A minibinder for the glucose-specific EIIA component

The target is the PTS system glucose-specific EIIA component from the Alteromonas/Salinimonas group: MSAASEKSTGLRIVTVPVPLSGRPCEASASSLGEILALFKIGCLLKVTGNQVLAPLDGTITDIDSSQLSVKLKADNGLQLWIKVSEVSLQGHGAGCFTRVKVKDRVKAAEVLFQFNPAMLKLAGALPFARVIITNGQKIERFETTKARQCLAFEDTLFTLYV

The starting design is a minibinder of 86 residues: GMTEEEIEEKLKRAPEKARIIIREALYIFKDNPEVKRKLYELLERFFKKVLAGEGGDEDYEELLREFKELVDENQEEEEEEEEEED

In silico complex, binder last:
């Protein structure tokens, strides 16, 4: 039983769905997580899926298939940066198929790009991804999922109290 | 100031953690000239210390704090852009 997205105590609740199936892990589990030292709200995922979905309605502000990276400006004002790194470090861009381009409007759950699971295995390490809210530095209260496994779009990654 | 080529050369000598963070910060702000300029200024001061043999863990921690401040500043700049668009 969930309250509406807004509580009577004056806090608004904003949720961000998981954009890529994976297992949340400590930032130290991969070099991809090092940049989380600069961003207040972010999560490193041990990848179990092969697609990155738009977590929210918005506009694509950057996409780079060689870096397995996409930036989204959501209609609710959040700015998100999603990167799948292990392929980019050793097999950069190979087997990545983007479905959108810069300035495209996207709807929640729309596939932004796909990647080849076999290329992740060839990297010789468990593949990782990170999801960062790049404009969340002033958000004082938030929660990152405590789930051990997240399914893309079905599970919530971040809950923000603004 | 330092060129991109000079920065890349010096990054090869930086500790791995700092090198990763610096490269990623340069990537995310590649299309923001003012933030990019400020990053280059921070890197120039930092690499002067490394070349002089004075750089240590404290200097890398300070650099990371300054990079975090730039991330916060970019959020403010993006708010200004949003107000100006349309």
């Amino acid at each position: 039983m969930s309250a509406a997205s807004e509580k009577s105590t004056g806090l608004r609740i904003v949720t961000v769905p998981v954009p890529l199936s994976g297992r949340p892990c400590e930032a130290s589990a991969s070099s991809l997580g090092e940049i989380l030292a600069l961003f207040k709200i972010g999560c490193l995922l041990k990848v179990t899926g092969n697609q990155v979905l738009a977590p929210l309605d918005g506009t694509i502000t950057d996409i780079d298939s060689s870096q397995l990276s996409v930036k989204l400006k959501a209609d609710n004002g959040l700015q998100l940066w999603i990167k799948v790194s292990e392929v980019s470090l050793q097999g950069h861009g190979a087997g990545c198929f983007t479905r959108v381009k810069v300035k495209d409007r996207v709807k929640a759950a729309e596939v932004l790009f796909q990647f080849n699971p076999a290329m992740l295995k060839l990297a010789g390490a468990l593949p990782f991804a990170r999801v960062i809210i790049t404009n969340g530095q002033k958000i004082e209260r938030f929660e990152t999922t405590k789930a051990r496994q997240c399914l893309a779009f079905e599970d919530t990654l971040f809950t923000l109290y603004v | 100031g330092m060129t991109e080529e000079e920065i890349e050369e010096k990054l090869k000598r930086a500790p791995e953690k700092a090198r990763i963070i610096i490269r990623e910060a340069l990537y995310i702000f590649k299309d923001n000239p003012e933030v990019k300029r400020k990053l280059y200024e921070l890197l120039e001061r930092f690499f002067k210390k490394v070349l002089a043999g004075e750089g240590g863990d404290e200097d890398y921690e300070e650099l990371l704090r300054e990079f975090k401040e730039l991330v916060d500043e970019n959020q403010e700049e993006e708010e200004e852009e949003e107000e100006e668009e349309d």

The site on the target combines hydrophobic Ile35, Leu38, Phe39 and Trp81 with charged Glu34, Asp62 and Arg130 and a polar loop running from Thr134 to Lys138. The binder meets it with its second and fourth helices and the loops that follow them. All structures and outcomes described here are computed, and none comes from an experiment. Each design makes one or more swaps in the template, the best binder up to that point.

The first design, p.Lys68Met, is far less likely to bind, by the model. Lys68, on the binder's fourth helix, lies against target Leu38, and with methionine there the binder cannot be placed reliably. Methionine ought to suit a leucine neighbour, so that contact does not explain the result.

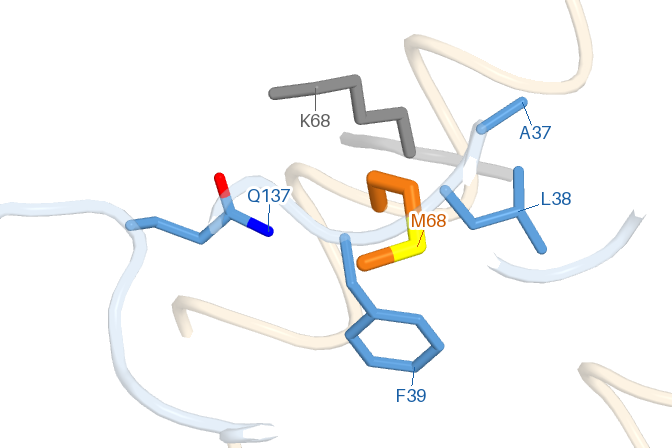
The p.Lys68Met swap near target Leu38 and Phe39, with the old side chain gray, the new one orange and target residues blue. Here and below, any dashes link polar atoms that lie close in one sampled model; a bond that most other predictions lack is treated as absent in the text.

With p.Glu76Asp, predicted affinity rises. This residue, in the loop after the fourth helix, forms a salt bridge with target Lys138 both before and after. The shorter acid may hold the same pairing with less flexibility to lose. This design becomes the template.

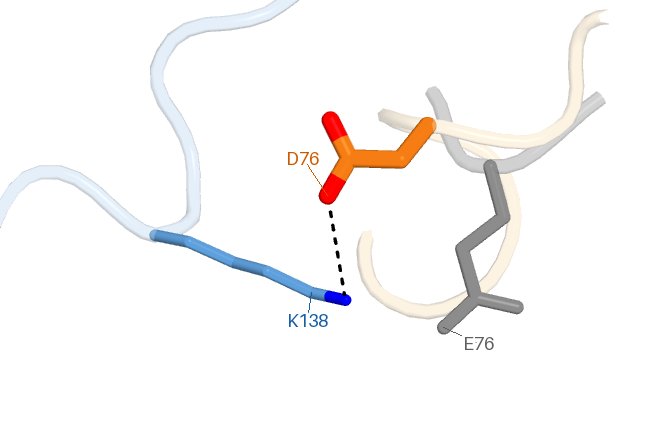
The p.Glu76Asp swap beside target Lys138.

The swap p.Val71Phe is expected to reduce affinity. On the fourth helix, valine touches target Phe39 and Gln137, whereas phenylalanine touches target Leu38 and Phe39. The ring may be too bulky to sit as valine does, and a new salt bridge from binder Glu82 to target Lys73 does not make up the difference. Valine stays.

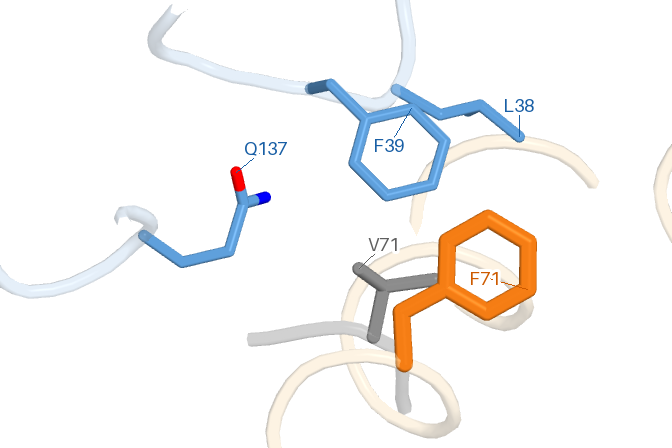
The p.Val71Phe swap among target Leu38, Phe39 and Gln137.

Together, p.Ile28Val and p.Gln75His are predicted to be harmful. On the second helix, Val28 keeps the backbone hydrogen bond to target Lys71 and the contact with target Trp81, but its other packing moves from target Lys71 and Thr134 to Phe39. Binder His75 still rests on the target's polar loop, without glutamine's hydrogen bonds to that backbone. Binder Lys30 also loses its salt bridge to target Asp62. Either swap could be responsible, and neither is kept.

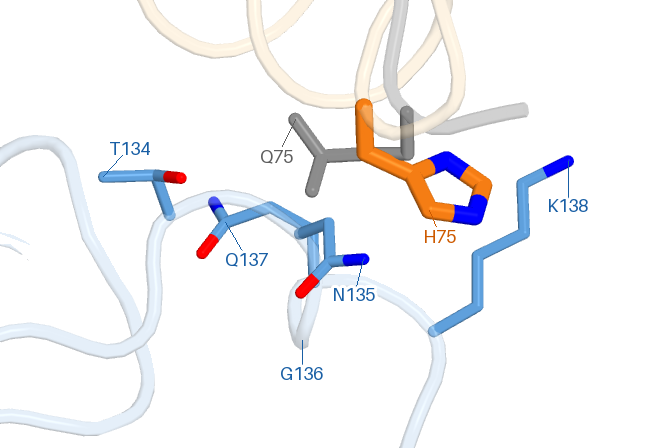
The p.Gln75His swap at the target loop from Thr134 to Lys138.

Combining p.Ile21Tyr, p.Glu24Ser and p.Glu85Val makes predicted affinity fall sharply. In the template's second helix, Ile21 nestles against target Glu34, Ile35 and Leu38, while Glu24 touches target Ile35 and Trp81 and pairs with target Arg130. Binder Glu85, in the tail, has no lasting contact. The new design has no dependable bound arrangement, so crowding by tyrosine and loss of the charge pair are only plausible causes. The template stands.

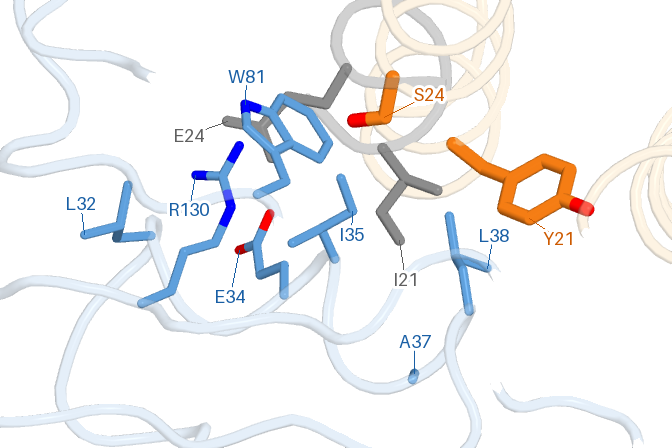
The p.Glu24Ser and p.Ile21Tyr swaps near target Ile35, Leu38, Trp81 and Arg130.

The design carrying p.Lys68Glu is expected to reduce affinity greatly. Lysine leans on target Leu38, but with glutamate the model finds no convincing placement for the binder. Both replacements tried here remove a positive charge from a very acidic binder, which may matter in this template, though no salt bridge to the target supports that idea. Lysine remains.

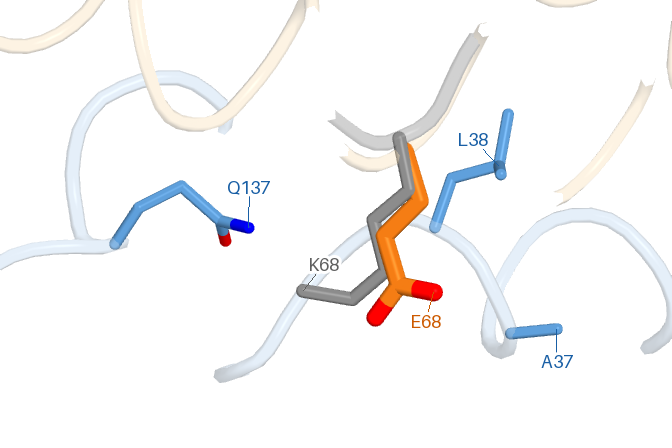
The p.Lys68Glu swap near target Ala37, Leu38 and Gln137.

A design with p.Glu24Asp, p.Leu64Lys and p.Phe67Met is more likely to bind, by the model. Binder Asp24 preserves the salt bridge to target Arg130 and the packing against target Ile35 and Trp81. On the fourth helix, Leu64 and Phe67 only graze target Leu38; now Lys64 pairs with target Glu34, and flexible Met67 settles against that leucine. Binder Ile20 also gains contact with target Ser31 and Glu86, and binder Tyr27 with target Lys71, while binder Asp31 no longer sits near the like charge of target Asp62. Better charge matching and closer packing may both contribute, but no swap can be credited alone. All three enter the template.

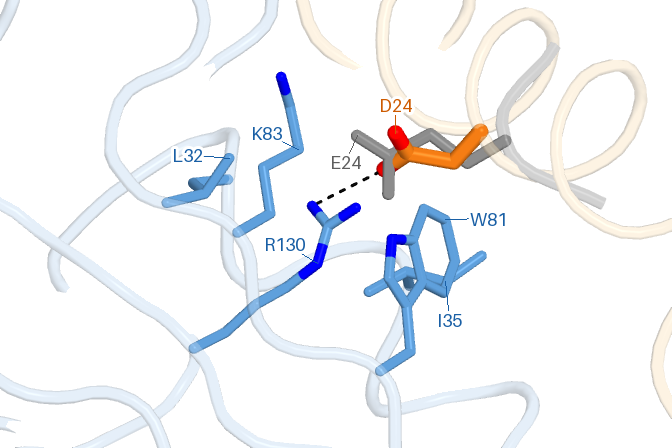
The p.Glu24Asp swap among target Ile35, Trp81 and Arg130.

With p.Lys17Asn and p.Gln75Arg, predicted affinity falls. Asn17, on the second helix, still touches target Glu34 but cannot form lysine's salt bridge with it. Binder Arg75 gives up glutamine's hydrogen bonds and packing along the target loop and merely brushes target Lys138, another positive residue. Either loss could account for the decline, and both swaps are dropped.

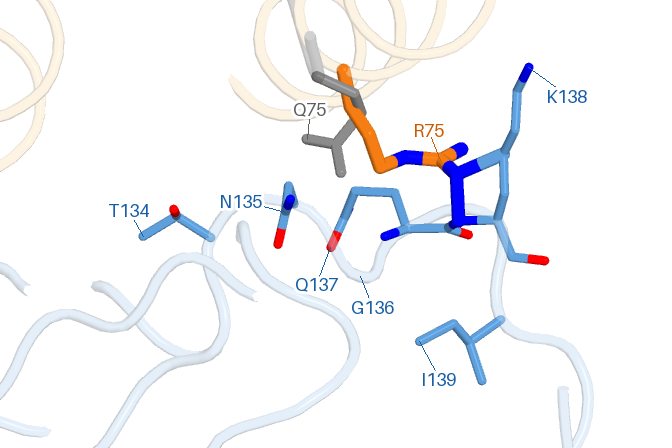
The p.Gln75Arg swap beside target Thr134 through Ile139.

The set p.Glu16Arg, p.Asp24Asn and p.Tyr27Leu, all on the second helix, is predicted to be very harmful. Arg16 hydrogen-bonds to target Ser31, which glutamate simply touches. Neutral Asn24 retains target Ile35 but loses target Trp81 and the Arg130 salt bridge. Leu27 stays on target Trp81 without tyrosine's hydrogen bond to target Asp62 or its contact with target Lys71. Binder Ile21 also parts from target Glu34 and Ile35, and binder Lys64 loses its salt bridge. The missing acid is a reasonable suspect, though it is not tested alone. The template is unchanged.

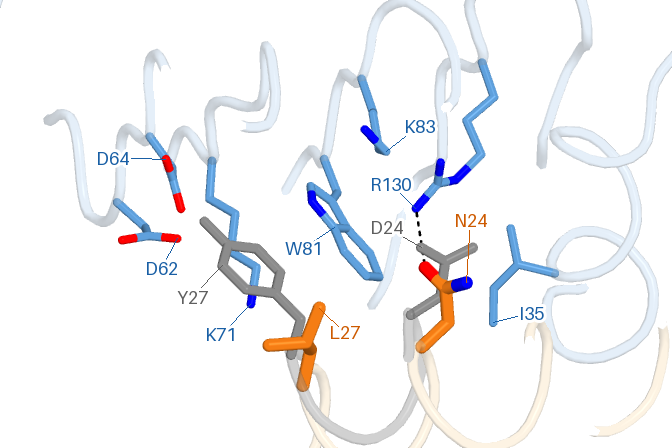
The p.Asp24Asn and p.Tyr27Leu swaps near target Asp62, Trp81 and Arg130.

The pair p.Ile20His and p.Ile21Leu is expected to enhance affinity. Binder His20 keeps target Ser31 and Glu86 as neighbours and adds target Leu32, while Leu21 covers target Glu34, Ile35 and Leu38 as isoleucine does. Further along the same helix, Asp24 gains packing with target Arg130, Tyr27 with target Ser69, and Ile28 with target Ile35. This suggests that the pair seats the whole helix more snugly. Both swaps are carried forward.

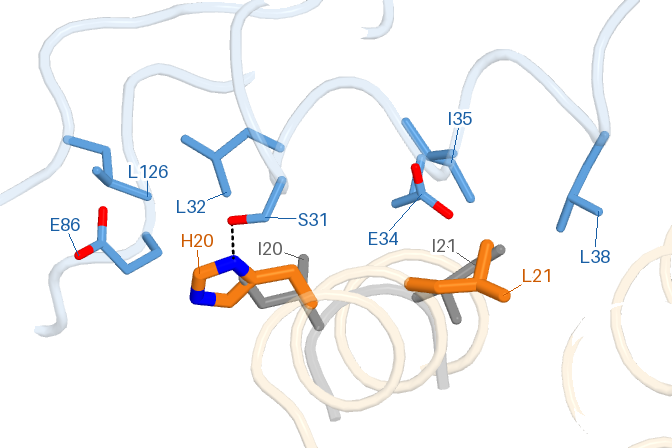
The p.Ile21Leu and p.Ile20His swaps near target Ser31, Leu32, Ile35, Leu38 and Glu86.

When p.Tyr27Leu accompanies p.Gln75Asn, the design is much less likely to bind, by the model. Binder Leu27 keeps target Trp81 and gains a backbone hydrogen bond to target Lys71, but loses target Asp62, Gln67 and Ser69. Binder Asn75 retains contact with target Asn135 and Gln137 and adds a hydrogen bond to the backbone of target Thr134. Although binder Glu79 now pairs with target Lys138, binder Glu16 and Lys17 leave target Ser31, and binder His20 leaves target Leu32. The gains may come at the cost of loosening the start of the second helix. Neither swap is adopted.

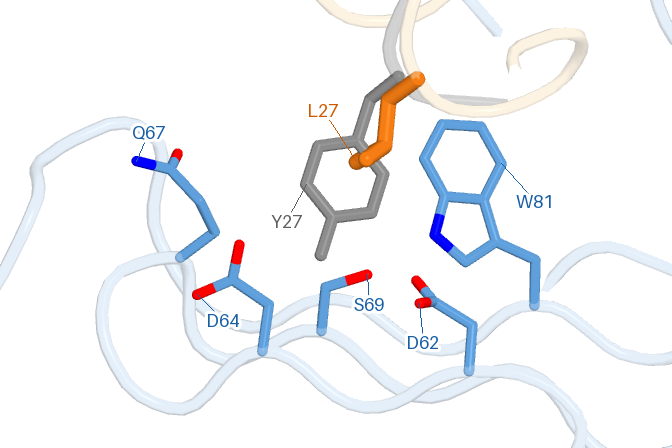
The p.Tyr27Leu swap near target Asp62, Gln67, Ser69 and Trp81.

Alone, p.Tyr27Leu is predicted to be harmless, with no clear gain. Leucine gives up the hydrogen bond to target Asp62 and contact with target Gln67 and Ser69, lying instead against target Trp81 and Lys83. Hydrophobic cover of the tryptophan appears sufficient when nothing else changes. The template keeps tyrosine.

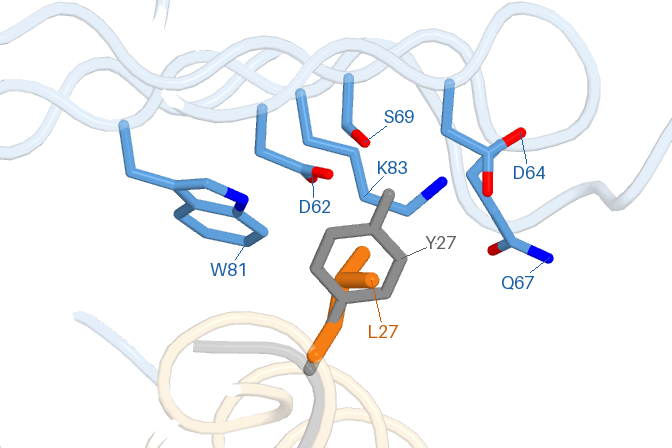
The p.Tyr27Leu swap with target Asp62, Trp81 and Lys83.

For p.Gln75Asn alone, predicted affinity falls. Asparagine keeps glutamine's packing and adds hydrogen bonds to the backbone of target Thr134 and Gln137, yet the same second-helix contacts with target Ser31 and Leu32 disappear. The shorter amide may draw the binder toward the loop and away from the other edge of the site. The drop is smaller than with Leu27 also present, suggesting that the two swaps compound. Glutamine is retained.

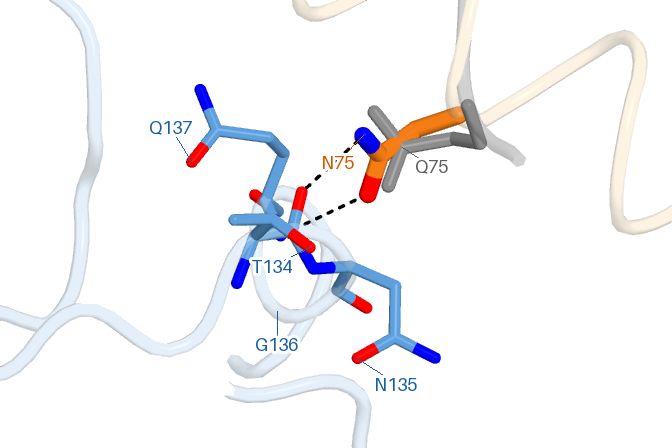
The p.Gln75Asn swap beside target Thr134, Asn135, Gly136 and Gln137.

Pairing p.Tyr27Leu with p.Val71Ile is expected to reduce affinity substantially. Binder Leu27 keeps target Trp81 and trades tyrosine's other contacts for a backbone hydrogen bond to target Lys71. Binder Ile71 adds target Leu38 to valine's partners, but the contacts from binder Glu16, Lys17 and His20 to target Ser31 or Leu32 again vanish. Since Leu27 alone is tolerated, the extra bulk at position 71 probably shifts the binder, by itself or in concert with leucine. The pair is set aside.

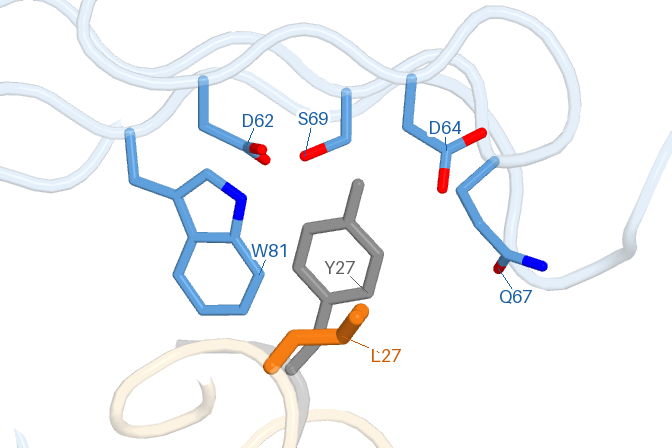
The p.Tyr27Leu swap among target Asp62, Asp64, Gln67, Ser69 and Trp81.

The swap p.Phe29Tyr leaves predicted affinity about level. Either ring, at the end of the second helix, rests against target Phe39, and the added hydroxyl finds no partner on the target. Phenylalanine stays.

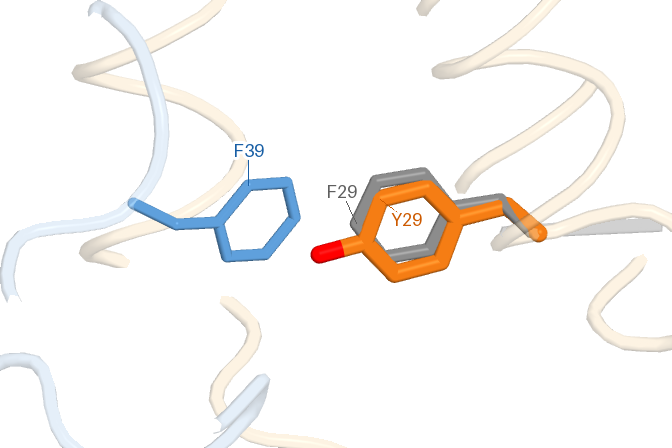
The p.Phe29Tyr swap beside target Phe39.

On the current template, p.Lys68Glu gives a design about as likely to bind, by the model. Glutamate lies against target Leu38 just as lysine does. The contrast with its earlier showing suggests that the intervening swaps, perhaps including nearby binder Lys64, make the interface less dependent on this position. The swap is not carried forward.

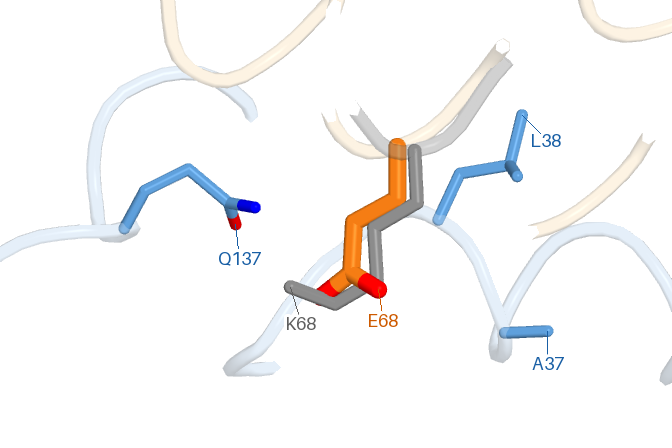
The p.Lys68Glu swap with target Ala37, Leu38 and Gln137.

The best design overall carries p.Ile20His, p.Ile21Leu, p.Glu24Asp, p.Leu64Lys, p.Phe67Met and p.Glu76Asp, and by the model it is far more likely to bind than the starting one. Its sequence is: GMTEEEIEEKLKRAPEKARHLIRDALYIFKDNPEVKRKLYELLERFFKKVLAGEGGDEDYEELKREMKELVDENQDEEEEEEEEED

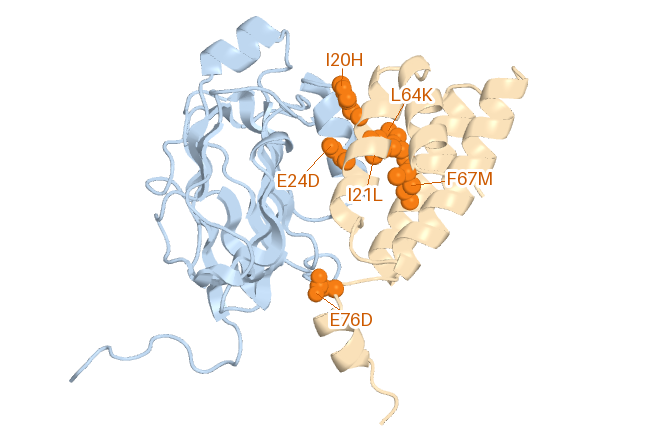
The whole final complex, with the target pale blue, the binder pale orange and side chains that differ from the start as orange spheres.

For this target, the predictions favor a binder that covers target Ile35, Leu38, Phe39 and Trp81 and answers the charges around them. On the second helix, that means histidine at 20 with leucine at 21, an acid at 24 facing target Arg130, isoleucine at 28 and an aromatic ring at 29. Tyrosine is the safer choice at 27, since leucine is tolerated alone but fares badly in every combination tried. On the fourth helix, they favor lysine at 64 facing target Glu34, methionine at 67 and compact valine at 71, followed by glutamine at 75 and aspartate at 76, although the latter's salt bridge is absent from the final interface. Several of these preferences rest on grouped swaps.

The predictions argue against enlarging binder position 71, replacing Gln75, or making combinations that remove the acid at 24, and they allow a change at Lys68 only in the later template. They favor keeping the second helix seated against target Ser31 and Leu32 over adding hydrogen bonds elsewhere at its expense.